The starting design is an 88-residue minibinder that lays two helices against the bacterial repressor LexA.

Target sequence: MNLKIIIPSYETKLESPYYVTGVEAGFPSPCDDHIEKQLDLNDHLIGNKDSTFFVRVSGDSMINAGIFDNDLLIVDKSLEAKHNSIVIAIINDEFTVKRLKINKDGSMMLMPENEKYQPIILNELEELSIWGVVTSVIRSFI

Starting design: GGLTKKEKKLLEKKKYEKKASQIFKVLMKQFKEDLSKLDPKDRKKYIKDFAQFLINFYKSDEKKYGYYIDYPLLESVKEMLKVVKESQ

Modelled complex:
């Protein structure tokens, strides 16, 4: 399984409108400000722009967590990984996405979310192999 | 015995430098693979964007750790970005 970091285009900015009142039944008020707002996906999805990067998923080791082949992951390097965080790590010189398990004795494991794969036990030096916490998944159906 | 404050700080710095070397190795592998697949006309922009990504990636480590983690090839990347900008 080989994840790929998405290299952004630093000369492009995209904004799209969004609504603040929701999409439930009934009509929004014409005086609501939901039509006047712009959605910048960077601002909406990214808490720390300087510490955030994007990863394209390749493979199926996380399907039981709802992460599928070709999904886009939003990753924040500034967050401290916790028990049950979904993390990006480097194992054998390759990026991987796994769920972090912190045992009662403080030891750490990288858990796949697919029965076909084996957990990875981290020694104290390998704890530095965690590079960020996955905060969002974006999936395209086209 | 135990480690002094100075020795603990040095050990921590070495751990982060090892981490920085690890990530740089992986990113440069991707850079080479991506560059080899691009049409020549798109390579200049890709080199520029990748270099800027690496610089931003380094700066985010400084914010998190409170000190700048030394990436051995950063100066080469900065020079590549200069050359690309000057040739535009």
């Amino acid at each position: 399984m080989n994840l790929k970091i998405i290299i952004p285009s630093y000369e492009t900015k995209l904004e799209s409108p969004y609504y603040v009142t929701g999409v439930e039944a009934g009509f929004p008020s014409p005086c609501d400000d939901h039509i006047e707002k712009q959605l910048d996906l960077n601002d909406h999805l990214i808490g720390n722009k300087d510490s955030t990067f994007f990863v394209r998923v390749s493979g199926d080791s996380m399907i039981n967590a709802g992460i599928f082949d070709n999904d886009l992951l939003i990753v924040d390097k500034s967050l401290e990984a916790k028990h049950n965080s979904i993390v990006i790590a480097i194992i054998n010189d390759e990026f991987t996405v796994k769920r972090l398990k912190i045992n009662k004795d403080g030891s750490m494991m990288l858990m796949p979310e697919n029965e076909k794969y084996q957990p990875i036990i981290l020694n104290e030096l390998e704890e530095l192999s965690i590079w960020g916490v996955v905060t969002s998944v974006i999936r395209s159906f086209i | 015995g135990g480690l002094t404050k100075k020795e603990k700080k040095l050990l921590e710095k070495k751990k982060y430098e090892k981490k920085a070397s690890q990530i740089f190795k992986v990113l440069m592998k991707q850079f080479k693979e991506d560059l080899s697949k691009l049409d020549p006309k798109d390579r200049k922009k890709y080199i520029k964007d990748f270099a800027q990504f690496l610089i931003n990636f380094y700066k985010s480590d400084e914010k998190k750790y409170g000190y700048y983690i030394d990436y051995p090839l950063l100066e080469s990347v900065k020079e590549m970005l200069k050359v690309v900008k000057e040739s535009q």

The binder's first helix crosses a hydrophobic patch formed by LexA's Ile90, Phe95 and Trp131. Its second follows the target's N-terminal loop past Ile7 and Tyr10 and reaches Asp50 and Lys77. All structures here are computed, and every change in binding is a prediction rather than a measurement. Each variant is built on the working design, the best one so far, and compared with it.

D49E + S60R is a far poorer predicted binder. The binder's Asp49 had rested against LexA's Tyr10, and its Ser60 had hydrogen-bonded to Lys77. An arginine beside that lysine could bring both crowding and repulsion, but the variant cannot be placed reliably enough to tell.

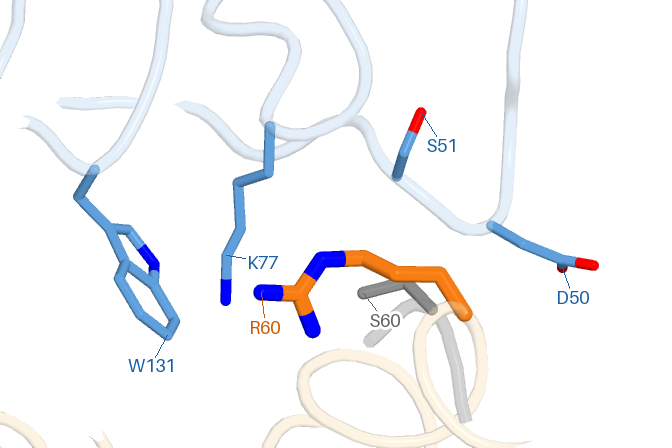
S60R near LexA's Asp50, Ser51 and Lys77, with the old side chain in gray, the new one in orange and target residues in blue. These views use one predicted model apiece and draw its polar contacts as dashes; the description keeps to bonds found in a majority of the models.

Q22R + V26A is predicted to strengthen binding and becomes the working design. Arg22 keeps the glutamine's hydrogen bond to LexA's Ser129 but leaves Ile90, while Ala26 touches the same Ile90, Asp93 and Phe95 as the valine did. The binder's Leu27 now reaches target Trp131, so the smaller side chain may let the helix settle differently.

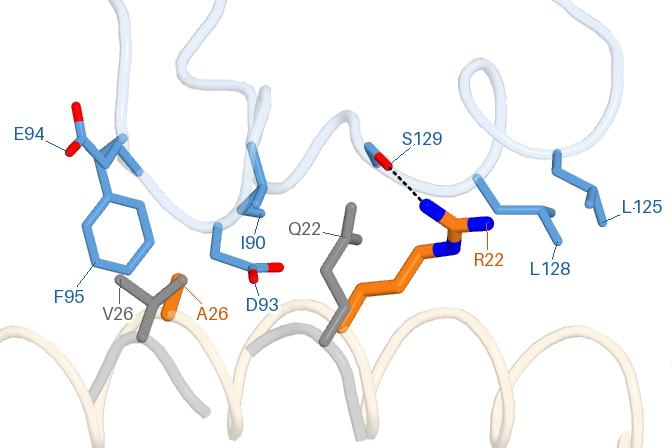
V26A and Q22R with LexA's Ile90, Asp93, Phe95 and Ser129.

F53I + S60A is far inferior by the score, and its position on the target is uncertain. The binder's Phe53 had covered LexA's Ile5 and Ile7. Isoleucine offers less hydrophobic surface there, and alanine lacks the hydroxyl with which Ser60 can bond to target Lys77. Either loss could matter.

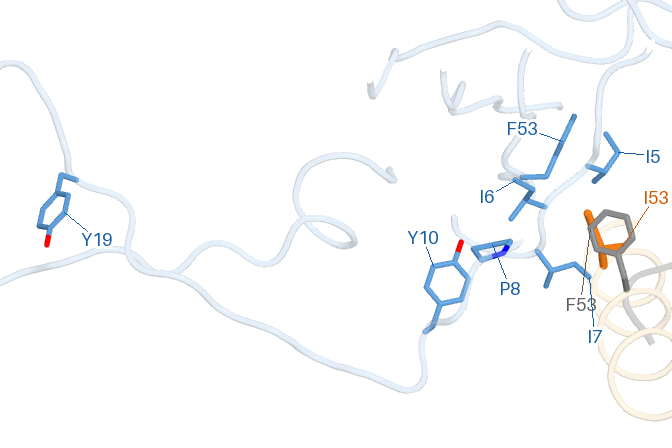
F53I beside LexA's Ile5, Ile7 and Tyr10.

K29R + D49I is predicted to destabilize the complex greatly. Arg29 only grazes LexA's Glu94, where the lysine made a salt bridge. Ile49 meets target Ile7 but gives up the aspartate's hydrogen bond to the Tyr10 backbone, a polar link that a hydrocarbon side chain cannot supply.

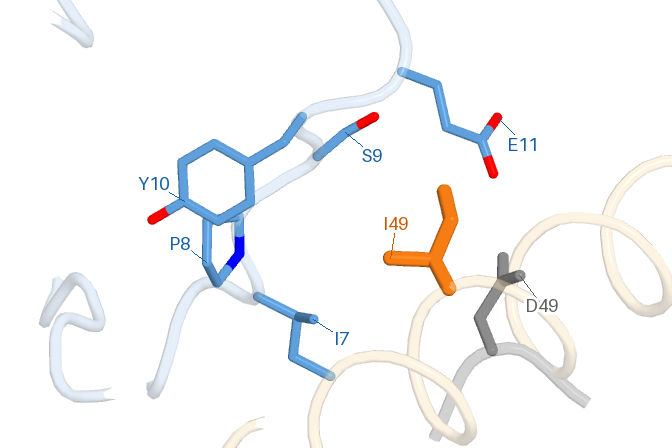
D49I along LexA's loop from Ile7 to Glu11.

With E33K + F57W, predicted binding weakens sharply. Binder position 33 has little contact with the target either way. Trp57 stays against LexA's Lys77 and Trp131 but loses the target's Phe53, and the binder's Asp49 loses its bond to Tyr10. The larger ring may displace the second helix.

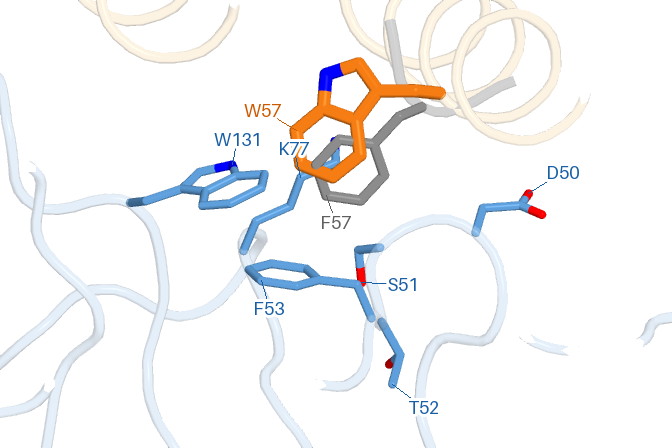
F57W among LexA's Phe53, Lys77 and Trp131.

I23V + Q52I leaves the score about level, so the working design stays. Val23 retains LexA's Ile90 and Trp131 and adds Phe95, although the binder's Leu27 loses Ile5 and Trp131. Ile52 lies against target Tyr10 much as the glutamine did.

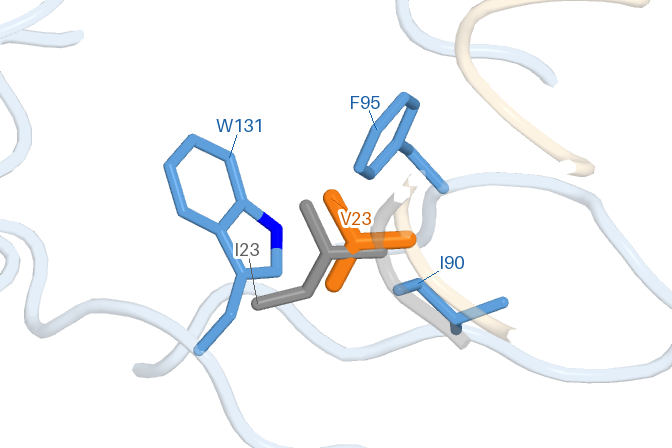
I23V facing LexA's Ile90, Phe95 and Trp131.

For Q30M + Q52F, predicted binding is essentially unchanged, and neither substitution is kept. Met30 trades a hydrogen bond to the backbone of LexA's Ile5 for contact with Ile7, perhaps an even exchange. Phe52 still meets target Tyr10, whose ring seems to accept varied neighbors at this position.

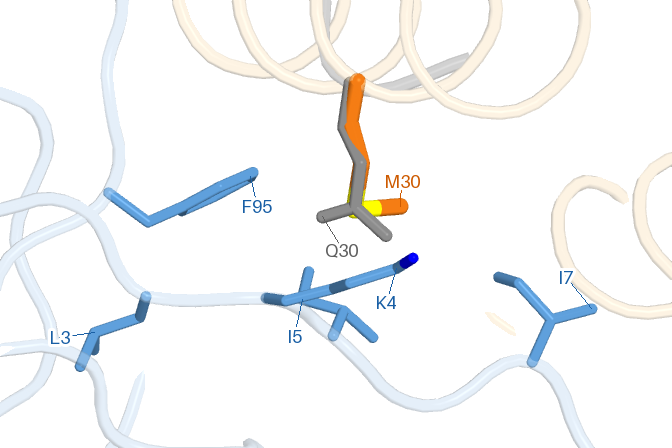
Q30M beside LexA's Lys4, Ile5 and Ile7.

F57W + S60E is a poorer predicted binder. This time Trp57 preserves the phenylalanine's contacts. Glu60, however, loses the serine's hydrogen bonds to LexA's Lys77 and Asp50 backbone, and puts a negative charge close to that aspartate, a plausible source of repulsion.

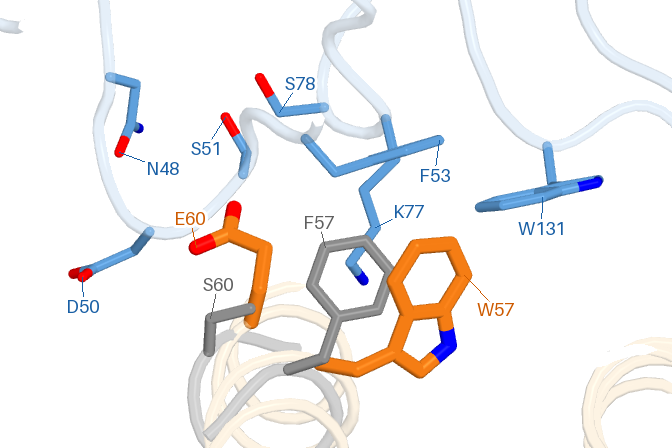
S60E and F57W near LexA's Asp50, Phe53, Lys77 and Trp131.

K25R + F57S is predicted to stabilize the complex greatly and takes over as the working design. Arg25 maintains the salt bridge to LexA's Asp93. Ser57 gives up the ring's contacts with target Phe53, Lys77 and Trp131, and bonds to Lys77 through its backbone. The binder's own Phe53 now reaches Trp131, suggesting that removing bulk lets the helix seat better, though the arginine may share the credit.

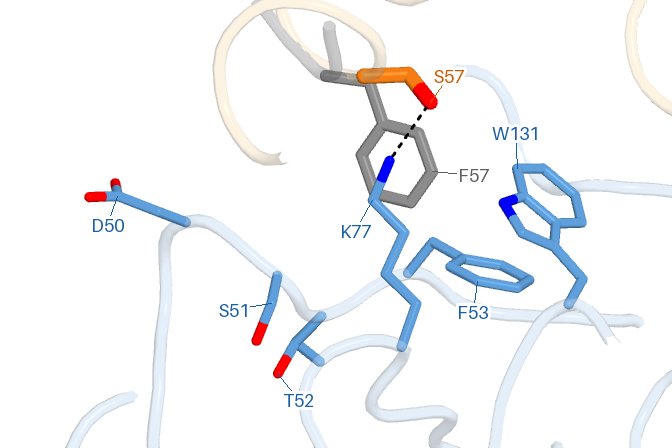
F57S with LexA's Phe53, Lys77 and Trp131.

N56V + S57Q is inferior by the score. Val56 touches LexA's Tyr10 but cannot make the asparagine's hydrogen bond to it. Gln57 adds a bond to target Lys77 and contact with Trp131, which apparently do not offset the lost bond or the added bulk.

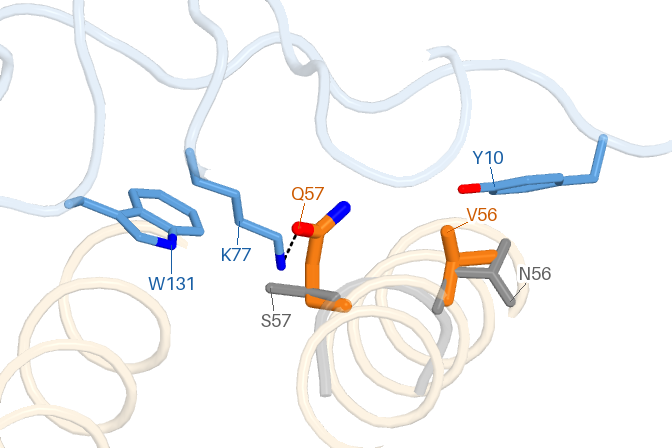
S57Q and N56V with LexA's Tyr10, Lys77 and Trp131.

K19H + S60D is predicted to weaken binding. His19 touches LexA's Ser129, abandoning the longer lysine's contact with Leu128 and hydrogen bond to the Ile130 backbone. Asp60 gains a salt bridge to target Lys77 but also sits against Asp50, which may undercut the benefit.

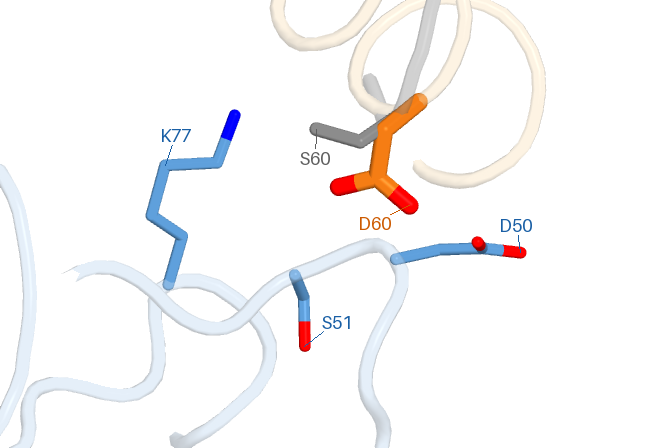
S60D beside LexA's Asp50, Ser51 and Lys77.

A much poorer predicted binder comes from K18Q + K29M. Gln18 only brushes LexA's Leu128, against which the lysine had rested, and neutral Met29 cannot form the salt bridge to Glu94. The bond between binder Ser60 and target Lys77 also disappears.

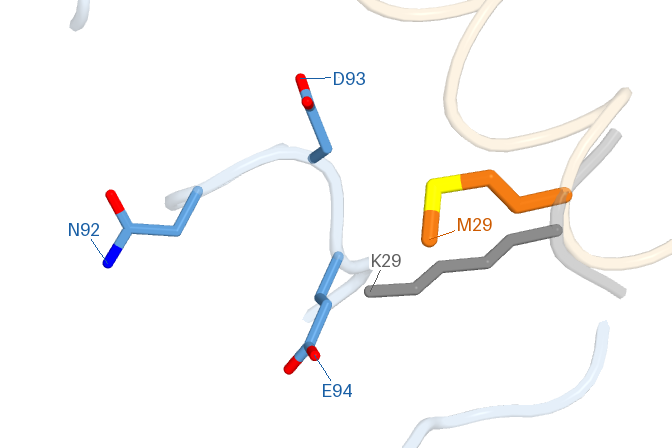
K29M near LexA's Asp93 and Glu94.

Y16H + R22K falls far below the working design by the score. Neither residue at binder position 16 has lasting contact with LexA. Lys22 bonds to target Ser129, whereas the arginine in the working design now bonds to the Leu125 backbone. These local changes do not readily explain so large a drop.

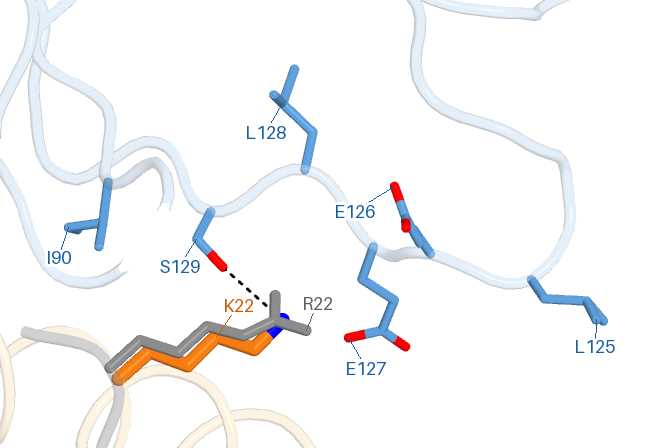
R22K near LexA's Leu125, Leu128 and Ser129.

D49E + D61L is predicted to weaken binding greatly. Glu49 keeps its charge but loses LexA's Tyr10, suggesting that the aspartate's short length matters. Leu61 forfeits the salt bridge to target Lys77, and the backbone bond from binder Ser57 to that lysine goes too.

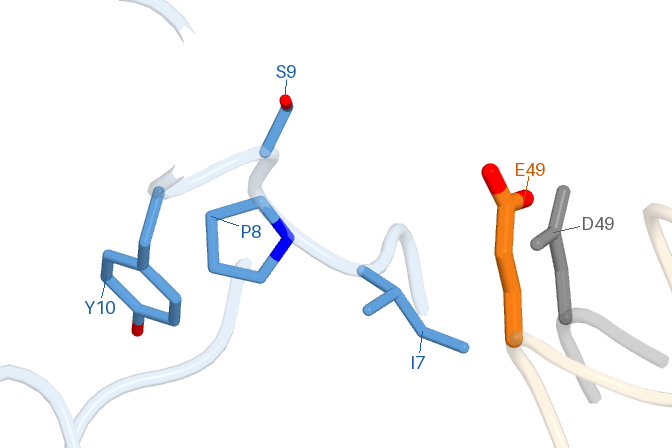
D49E beside LexA's Ile7, Ser9 and Tyr10.

By the score, L27I + Y58Q is far inferior. Ile27 holds LexA's Phe95 and Trp131 but loses Ile5, as does the binder's Phe53. Position 58 has no persistent target contact before or after, so any effect there is probably indirect, perhaps through the binder's own fold.

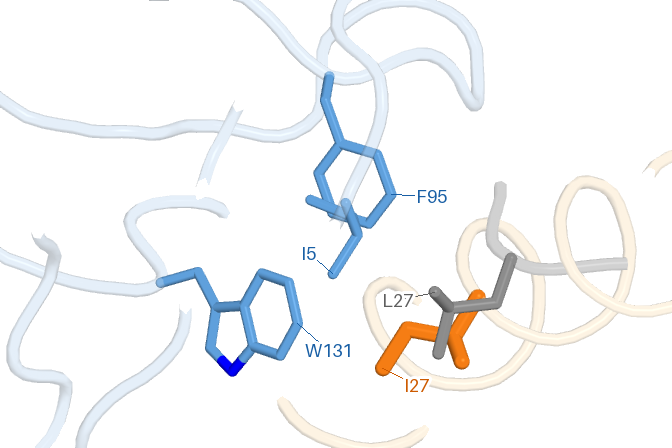
L27I with LexA's Ile5, Phe95 and Trp131.

N56M + S57Y is predicted to destabilize the complex substantially. Met56 replaces the hydrogen bond to LexA's Tyr10 with nonpolar contact. Tyr57 puts a ring back against target Phe53, Lys77 and Trp131, while the binder's Leu27 and Phe53 both lose Trp131. Bulk here seems to compete with their packing.

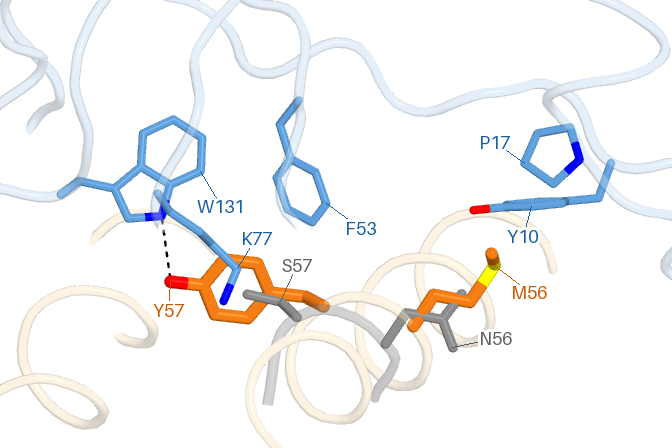
S57Y and N56M with LexA's Tyr10, Phe53, Lys77 and Trp131.

Q52I + D61E is a far poorer predicted binder. Ile52 still meets LexA's Tyr10, but the longer Glu61 loses the salt bridge to Lys77, and binder Ser60 loses its bond to the same lysine. Since Q52I appeared earlier in a neutral variant, D61E is the likelier cause.

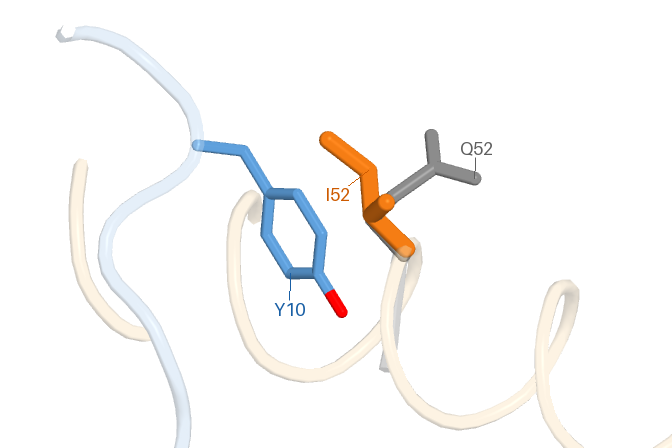
Q52I beside LexA's Tyr10.

The best design overall carries Q22R + K25R + V26A + F57S. It is a far better predicted binder than the start, and its interface is modelled with confidence.

Final design: GGLTKKEKKLLEKKKYEKKASRIFRALMKQFKEDLSKLDPKDRKKYIKDFAQFLINSYKSDEKKYGYYIDYPLLESVKEMLKVVKESQ

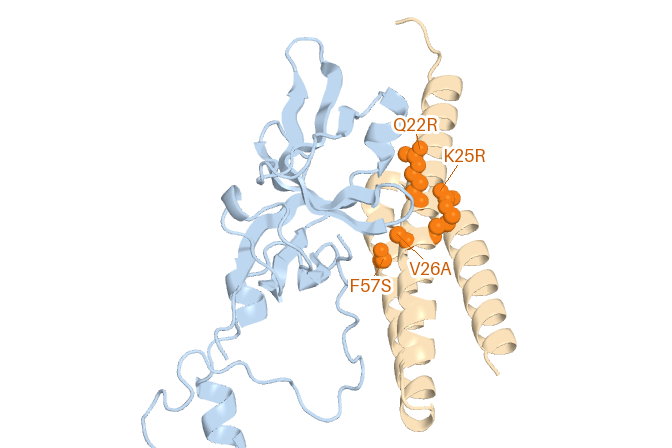
The final complex, with LexA in pale blue, the binder in pale orange and the side chains that differ from the start as orange spheres.

Because the substitutions came in pairs, what this target wants from any one position is an inference. The predictions favor a hydrophobic center, with the binder's Ile23, Ala26, Leu27 and Phe53 covering LexA's Ile5, Ile7, Ile90, Phe95 and Trp131. Small side chains appear to suit positions 26 and 57, while position 52 looks permissive.

Around that center, they favor polar side chains of the right length. On the first helix, Lys19 and Arg22 bond to the target's backbone, and Arg25 and Lys29 pair with its Asp93 and Glu94. On the second, Asp49 and Asn56 meet target Tyr10, and Ser60 and Asp61 hold Lys77. The changes to avoid, by these predictions, are a bulky residue at 57, a charge at 60, and lengthening or neutralizing the aspartates at 49 and 61.